# Mutating a minibinder against very short patch repair endonuclease

The site on very short patch repair endonuclease, a DNA repair enzyme, posed a mixed chemical problem. Exposed nonpolar side chains lay among arginines on its helices and loops, so a binder had to cover greasy surface while leaving charged groups with water or a polar partner.

Target sequence: MVDRITPEQRSRIMSRIRGRDTTPEILVRQRIFAAGWRFRVCDKRFLGKPDIVVPKARTIIDVRGCFWHRHGCADSTMPRSNVKFWMEKWSKNVKRDRRNEKSWQDAGWNIITVWGCALDGLKRERTLLRICECLNAWAEETADGTKRIRPHRLTLPRLP

Starting binder, with 64 residues and three helices: DPDSAEFDEFVREQFDQYIRKFTEENGVTFSDEDKERLRAVFRKAMRRGNFSGLLELLAELLSQ

The predicted pose of the binder on its target:
């Protein structure tokens, strides 16, 4: 039994559960673990404590909720009130995300950004398969000593 | 191997992190009994790659 929450708090939590904002990173972690990958989660040695760090592929996977990080999909709707507050909060999130990504790329890490909407419904399997394909290819590059001037960058879903 | 000691340790670590994050972000606490129910469902979800049962149990516990 969940203790000491108000009806309003309960309603907000229930909305997040229905929106699937509570499981996107675990979906990715489960799939890549099942595929045989080992990784660190929320690794504090990296700026921003990225969700998933896969050293064998020299890859960081950053899983983002569409509402909190806002990238323009149907799931990132504007709230009806306090618009200025929310726009400032989202602007800070975008700046933080860019700073973190630059830090990781400058250190030579490949980056996969996975938006929550890429894990919805029929898209989920394609997204998870694509992640595993990239990890396989990039681990082969790392193992044979292949060096790139710029690390790989992938965003899922691909934006128009 | 979904029944290996390695899988068991992975699931334990992921569950502990998931519940800590969920409770801290939402300002909720779960009884030990409810945590054990959540752990069992979480293990099934991690084995099968299907998290709908976890979300349903969370919704049930929060509606009480």
């Amino acid at each position: 039994m969940v203790d000491r929450i108000t009806p309003e708090q309960r309603s907000r939590i229930m909305s997040r559960i229905r929106g699937r904002d509570t499981t996107p990173e675990i979906l990715v972690r489960q799939r890549i673990f099942a595929a045989g990958w080992r990784f660190r989660v929320c690794d504090k040695r990296f700026l921003g404590k990225p969700d998933i760090v896969v050293p064998k592929a020299r890859t960081i996977i950053d899983v983002r909720g569409c509402f909190w990080h806002r990238h323009g999909c149907a799931d990132s709707t504007m709230p009806r009130s306090n618009v200025k507050f929310w726009m400032e909060k989202w602007s800070k999130n975008v700046k933080r995300d860019r700073r973190n990504e630059k830090s990781w790329q400058d250190a030579g890490w490949n980056i996969i950004t996975v938006w929550g909407c890429a894990l919805d419904g029929l898209k989920r399997e394609r997204t998870l398969l694509r992640i595993c394909e990239c990890l396989n290819a990039w681990a082969e590059e790392t193992a044979d000593g292949t060096k790139r001037i710029r690390p790989h960058r992938l965003t899922l879903p691909r934006l128009p | 191997d979904p029944d290996s000691a390695e899988f068991d340790e992975f699931v334990r670590e992921q569950f502990d992190q998931y519940i800590r994050k969920f409770t801290e972000e939402n300002g909720v606490t779960f009884s030990d009994e409810d945590k054990e129910r959540l752990r069992a469902v979480f293990r099934k979800a991690m084995r099968r790659g299907n998290f709908s049962g976890l979300l349903e149990l969370l919704a049930e516990l929060l509606s009480q």

All structures and changes in binding described here came from computation, not experiment. Each trial mutated the baseline, meaning the best design up to that point.

## Trial 1: S31→K and A59→G

Together, S31→K and A59→G were predicted to be harmful. The binder's loop residue S31 had only grazed target M1, while A59 in helix 3 had rested against target M14. The variant could not be placed reliably, but glycine removes a packing methyl group and tends to loosen helices, which may have contributed.

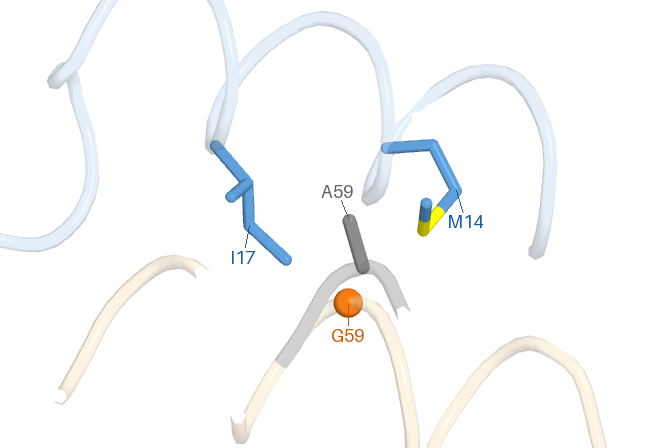
A59→G is shown with the old side chain in gray, the new residue in orange, and target M14 and I17 in blue. These views use one predicted model apiece and draw its polar contacts as dashes; the text goes by what most predictions agree on, which may be fewer bonds.

## Trial 2: Q17→E and V28→K

Combining Q17→E with V28→K was predicted to be very harmful. Binder Q17 in helix 1 had hydrogen-bonded to target R29, and V28 in the following loop had touched target V2 and I5. No dependable complex emerged. Glutamate could in principle pair with arginine, whereas lysine's charge may have been costly beside nonpolar residues.

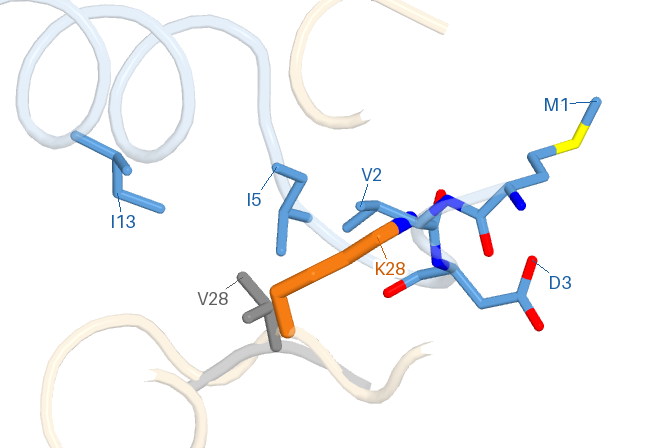
V28→K is overlaid on the baseline pose beside target V2, I5 and I13.

## Trial 3: E6→W, Q17→Y and N26→V

The mutations E6→W, Q17→Y and N26→V were predicted to be severely harmful. All replaced partners of target arginines: binder E6 had formed a salt bridge with R38, while Q17 and N26 had hydrogen-bonded to R29 and R16, respectively. The new arrangement was uncertain, but less polar side chains plausibly suited those charges poorly.

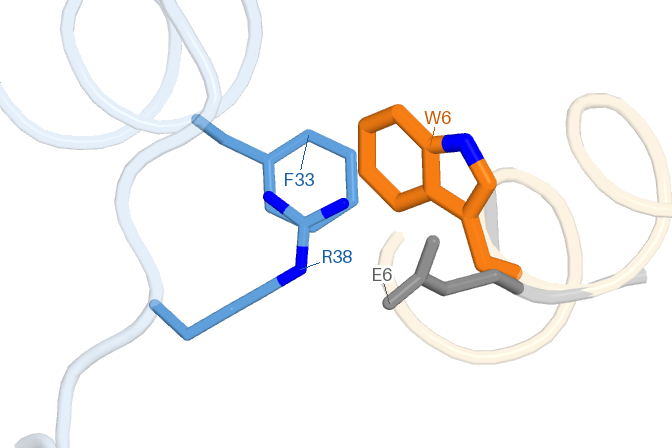
E6→W is overlaid on the baseline pose near target F33 and R38.

## Trial 4: D34→P and F51→W

The prediction for D34→P with F51→W was strongly harmful. Binder D34 in helix 2 had hydrogen-bonded to the backbone of target M1, and F51 in helix 3 had covered target I26, L27 and Q30. Proline may have distorted its helix, or tryptophan may have crowded the interface. No trustworthy model distinguished these possibilities.

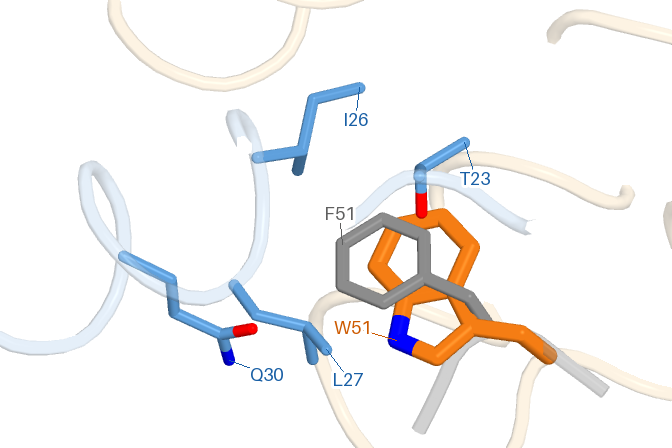
F51→W appears with target T23, I26, L27 and Q30.

## Trial 5: D34→F and L62→Y

Pairing D34→F with L62→Y was predicted to be very harmful. Phenylalanine could not supply binder D34's hydrogen bond to target M1. In helix 3, L62 had nestled among target V2, I13 and M14, where tyrosine was perhaps too bulky, although the variant's placement remained unresolved.

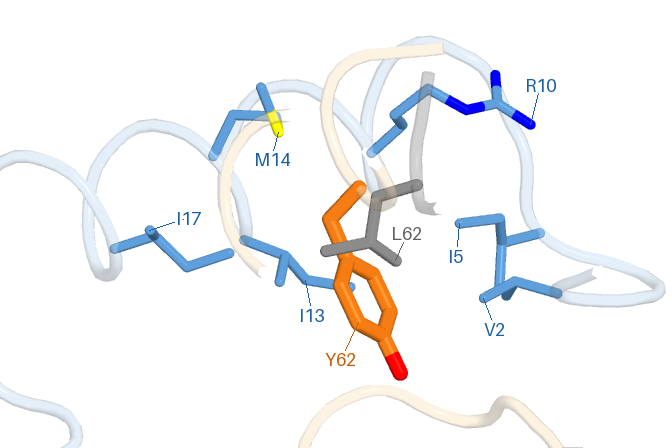
L62→Y is overlaid on the baseline pose among target V2, R10, I13 and M14.

## Trial 6: L61→I and Q64→E

Near the binder's C-terminus, L61→I and Q64→E were predicted to be harmful. Both original residues had merely brushed the target's N-terminus, and the variant had no clear binding position. The contacts did not explain the loss.

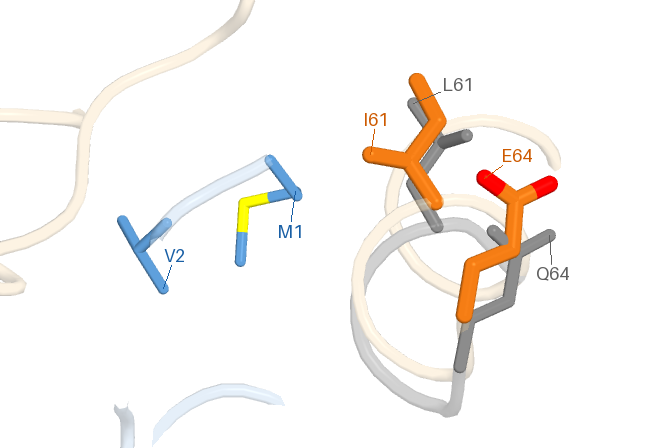
L61→I and Q64→E appear with target M1 and V2.

## Trial 7: L58→I and S63→D

A harmful effect was also predicted for L58→I with S63→D. These helix 3 positions had made only glancing contact with target I17 and R10, respectively, and the new contacts were uncertain. Both replacements can be less comfortable in a helix, so the cost may have lain within the binder.

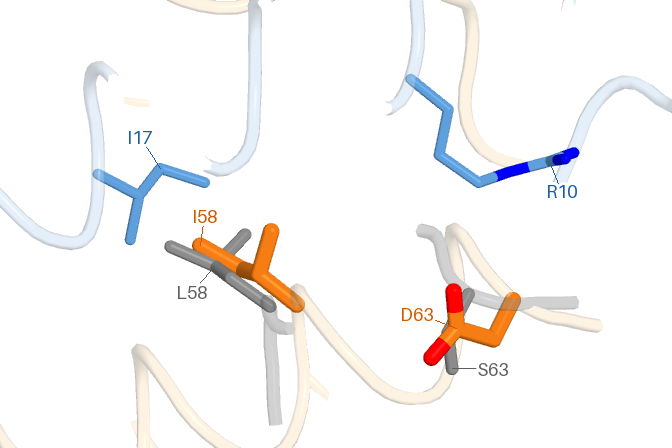
S63→D and L58→I appear with target R10 and I17.

## Trial 8: D3→S and F7→W

D3→S and F7→W were predicted to be helpful, and this variant replaced the starting design as the baseline. Binder position 3 had no consistent target contact before or after. In helix 1, F7 had scarcely reached target F33, whereas W7 lay against target Q30, F33 and A34.

Binder P2 and F10 also gained contacts on this patch, although F51 lost its contact with target Q30. The larger ring probably covered surface that phenylalanine had left open, but it was never tested without D3→S.

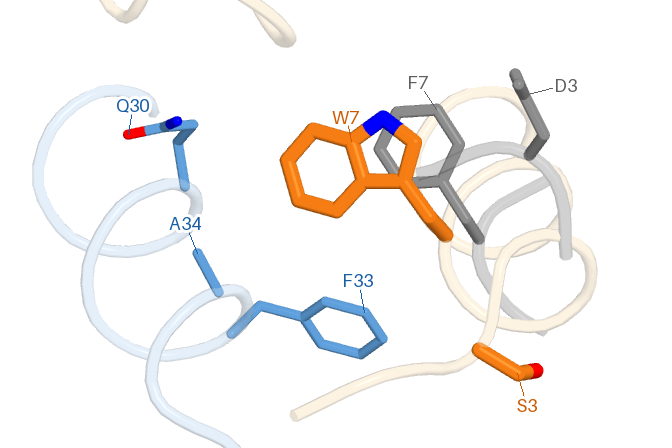
F7→W and D3→S are shown with target Q30, F33 and A34.

## Trial 9: D1→N, Q14→H and F51→V

The set D1→N, Q14→H and F51→V was predicted to be helpful and was carried forward. In helix 1, binder H14 kept glutamine's hydrogen bond to target R29 and added packing against target F39 and V41. A flat ring with polar nitrogens seemed suited to both roles.

Binder V51 still touched target T23 and L27 but gave up target I26, which binder M46 now reached. Position 1 stayed peripheral, and some contacts disappeared, including that of binder F10 with target F39. No single mutation could be credited.

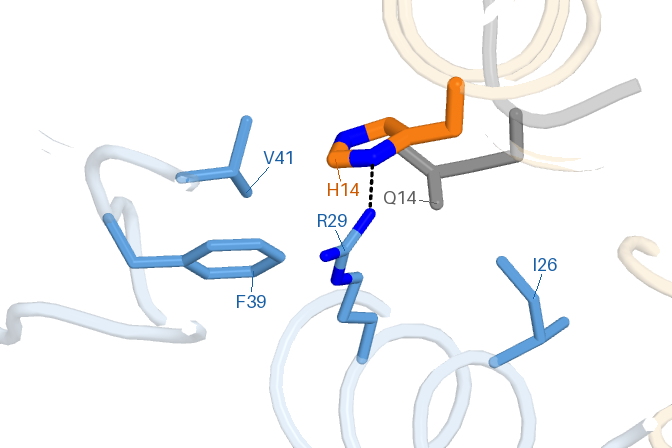
Q14→H is shown among target I26, R29, F39 and V41.

## Trial 10: H14→E, M46→L and S63→N

Introducing H14→E, M46→L and S63→N was predicted to be very harmful. Glutamate removed the binder ring that had met target F39 and V41, and leucine replaced a flexible helix 2 methionine lying against target I26 and Q30. Binder S63 had lacked a steady partner. Poorer packing was a plausible cause, though no reliable complex confirmed it.

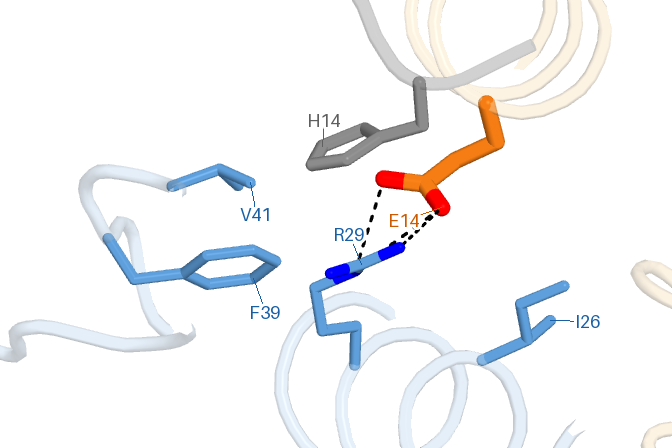
H14→E appears with target I26, R29, F39 and V41.

## Trial 11: Y18→R and A59→L

Y18→R together with A59→L was predicted to be severely harmful. Binder Y18 in helix 1 had packed against target I26 and hydrogen-bonded to the backbone of target T22. The variant docked differently, with R18 skimming target A74 and T77, and L59 lacking alanine's contact with target M14. Either losing the ring or adding bulk could have disfavored the original fit.

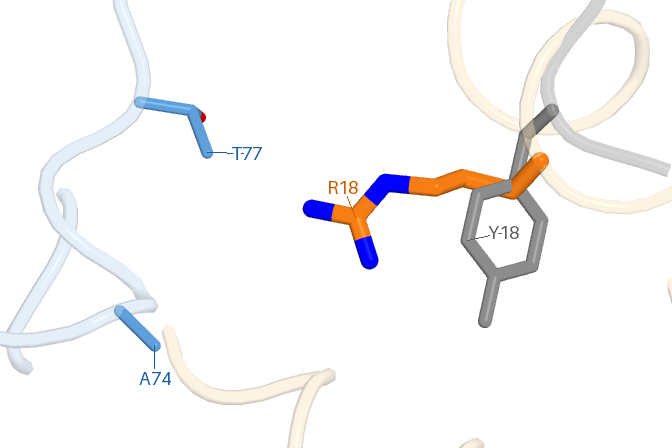
Y18→R is shown near target A74 and T77, with the old binder overlaid on the new pose.

## Trial 12: Q17→R, E25→K and S63→N

A strongly harmful effect was predicted for Q17→R, E25→K and S63→N. Binder Q17 had hydrogen-bonded to target R29, and the binder's loop residue E25 had formed a salt bridge with target R16. Both positions now carried positive charge, suggesting repulsion, although the variant could not be positioned with confidence.

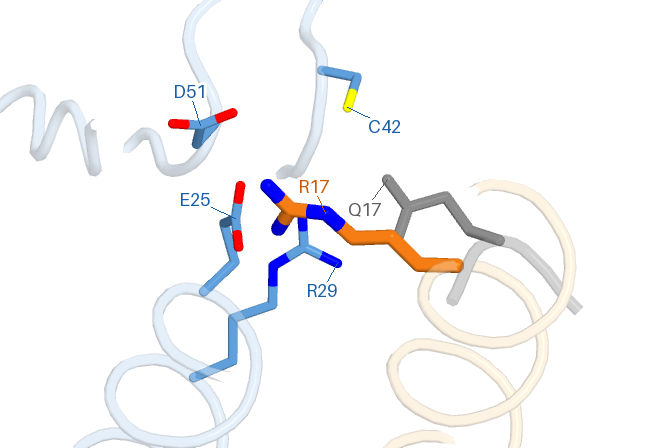
Q17→R is overlaid on the baseline pose near target E25, R29, C42 and D51.

## Trial 13: F10→Y, T29→K and F42→W

F10→Y, T29→K and F42→W were predicted to be very harmful. Binder F10 in helix 1 had sat against target R29, Q30 and F33, and F42 in helix 2 against target I26. Binder T29 had bonded to target V2 through backbone atoms, which lysine also has. The new geometry was uncertain, but the enlarged aromatics may have lacked room.

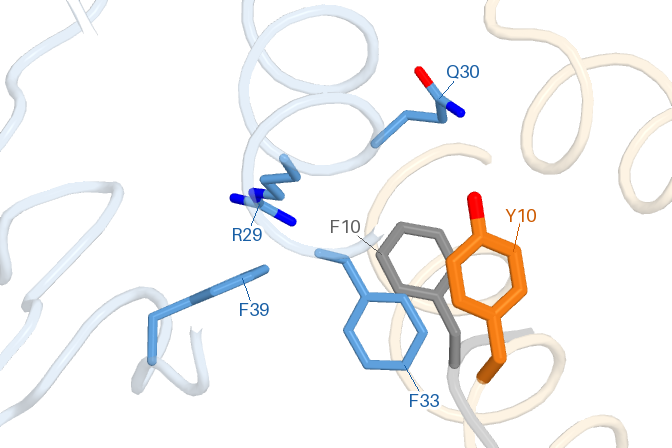
F10→Y is overlaid on the baseline pose among target R29, Q30, F33 and F39.

## Trial 14: F10→Y, Y18→S and K21→S

Within helix 1, F10→Y, Y18→S and K21→S were predicted to be highly harmful. No convincing complex formed in the model. Serine was probably too short to replace either binder Y18 against target T22 and I26, or binder K21 in its salt bridge with target E25. F10→Y again came with other mutations, so its own effect stayed unknown.

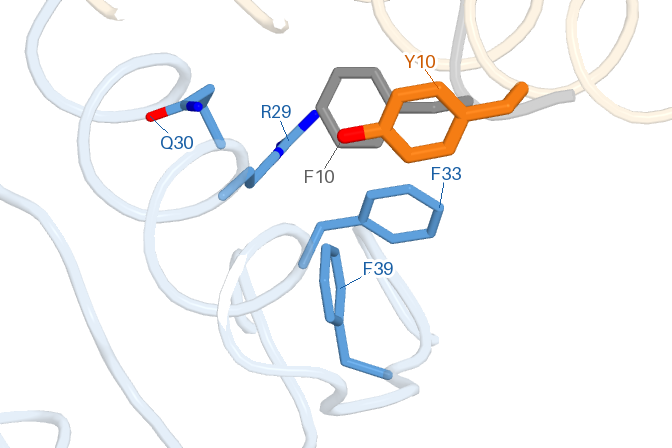
Target R29, Q30, F33 and F39 surround F10→Y, overlaid on the baseline pose.

## Trial 15: E25→G, V28→A and S31→A

The loop mutations E25→G, V28→A and S31→A were predicted to be helpful and entered the baseline. In order, they gave up a salt bridge with target R16, packing against target V2, and a hydrogen bond to the backbone of target M1. Binder N26 gained contact with target Q9 but lost its bond to target R16.

These changes, mostly losses, did not explain the improvement. Smaller residues may have let the loop settle more easily.

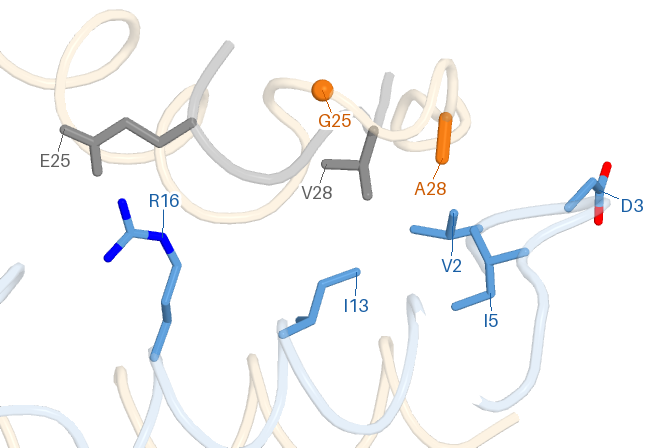
V28→A and E25→G appear with target V2, D3, I5, I13 and R16.

## Trial 16: H14→E, M46→L and S63→N

Repeated on the new baseline, H14→E, M46→L and S63→N were again predicted to be very harmful. This time the contacts could be read. Binder E14 formed a salt bridge with target R29 but lost histidine's packing against target F39 and V41. Binder L46 kept target Q30 but lost target I26, and N63 remained marginal. The new charge pair apparently did not repay the lost packing.

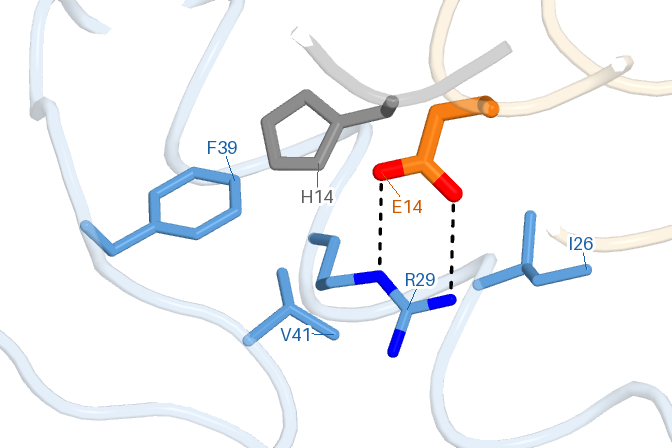
H14→E is shown beside target I26, R29, F39 and V41.

## Trial 17: H14→E and M46→L

On their own, H14→E and M46→L were still predicted to be very harmful, so the damage did not require S63→N. The variant had no dependable placement, and the cost could not be divided between losing binder H14 beside target F39 and V41 and losing binder M46 beside target I26.

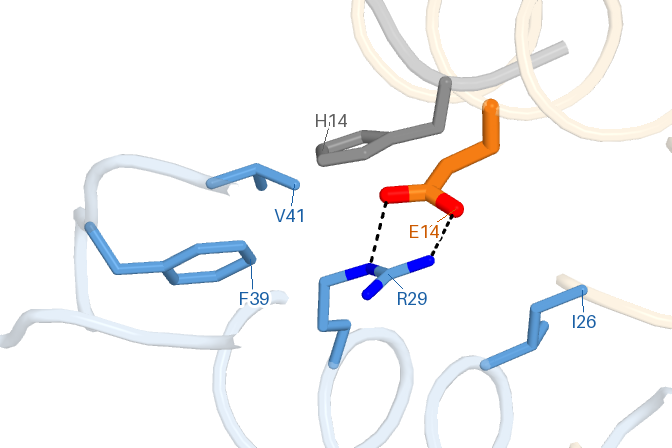
Target I26, R29, F39 and V41 are drawn around H14→E.

## Trial 18: L62→I and S63→N

L62→I with S63→N was predicted to be helpful, and both were kept. Binder I62 preserved the backbone hydrogen bond to target R10 and the packing against target I13, while trading target V2 and I17 for packing against R10 and M14. Binder N63, like serine, touched the target only lightly.

Elsewhere, binder Y18 gained a hydrogen bond to target T23, and the backbone of binder F22 gained one to target R16. Isoleucine's different branching may have adjusted how the binder sat, though its effect was not isolated.

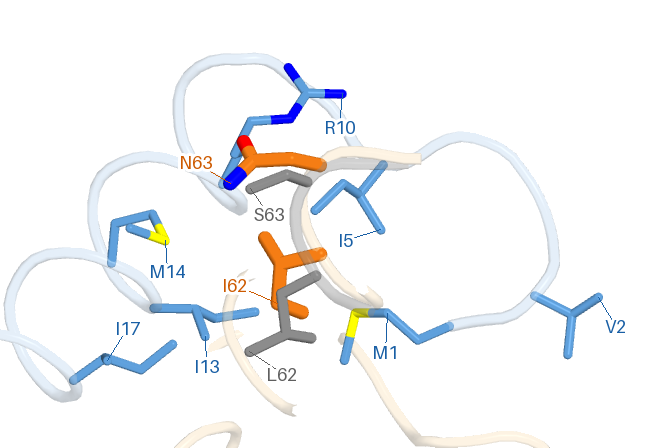
L62→I and S63→N appear with target V2, R10, I13, M14 and I17.

## What this target wants from a binder

The design from trial 18 was the best overall and was predicted to bind far better than the start. It carried D1→N, D3→S, F7→W, Q14→H, E25→G, V28→A, S31→A, F51→V, L62→I and S63→N.

Final sequence: NPSSAEWDEFVREHFDQYIRKFTEGNGATFADEDKERLRAVFRKAMRRGNVSGLLELLAELINQ

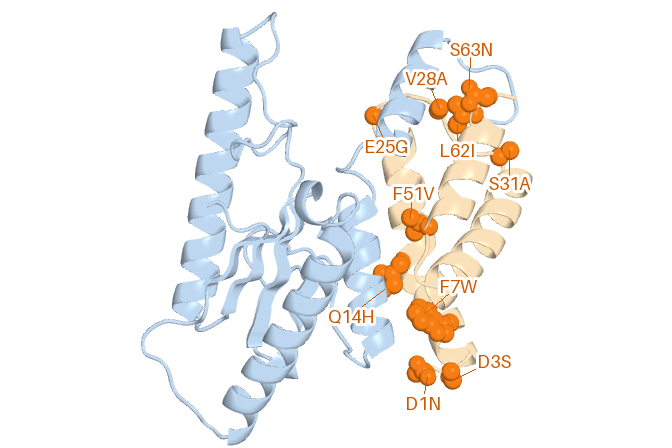
The whole final complex shows the target in pale blue and the binder in pale orange, with side chains that differ from the start as orange spheres.

In this confidently modelled interface, the predictions favored a ring-rich helix 1. Binder W7 and F10 covered target Q30 and F33, H14 combined packing with a hydrogen bond to target R29, and Y18 and F22 met target I26 and I17, respectively. Along the edge, binder E6, Q17 and K21 supplied polar partners for target R38, R29 and E25.

On the other helices, the predictions favored nonpolar side chains of fitting size: binder F42 and M46 against target I26, V51 against target L27, L55 and L58 against target I17, and compact A59 and I62 around target M14. In the loop after helix 1, they favored small residues at binder positions 25, 28 and 31, with N26 bonding to target Q9 and R12.

The predictions disfavored variants that put positive charge opposite target arginines, removed the rings at binder positions 14 or 18, or added bulk at 42, 51, 59 or 62. Because mutations always came in groups, each of these preferences remained an inference from combinations.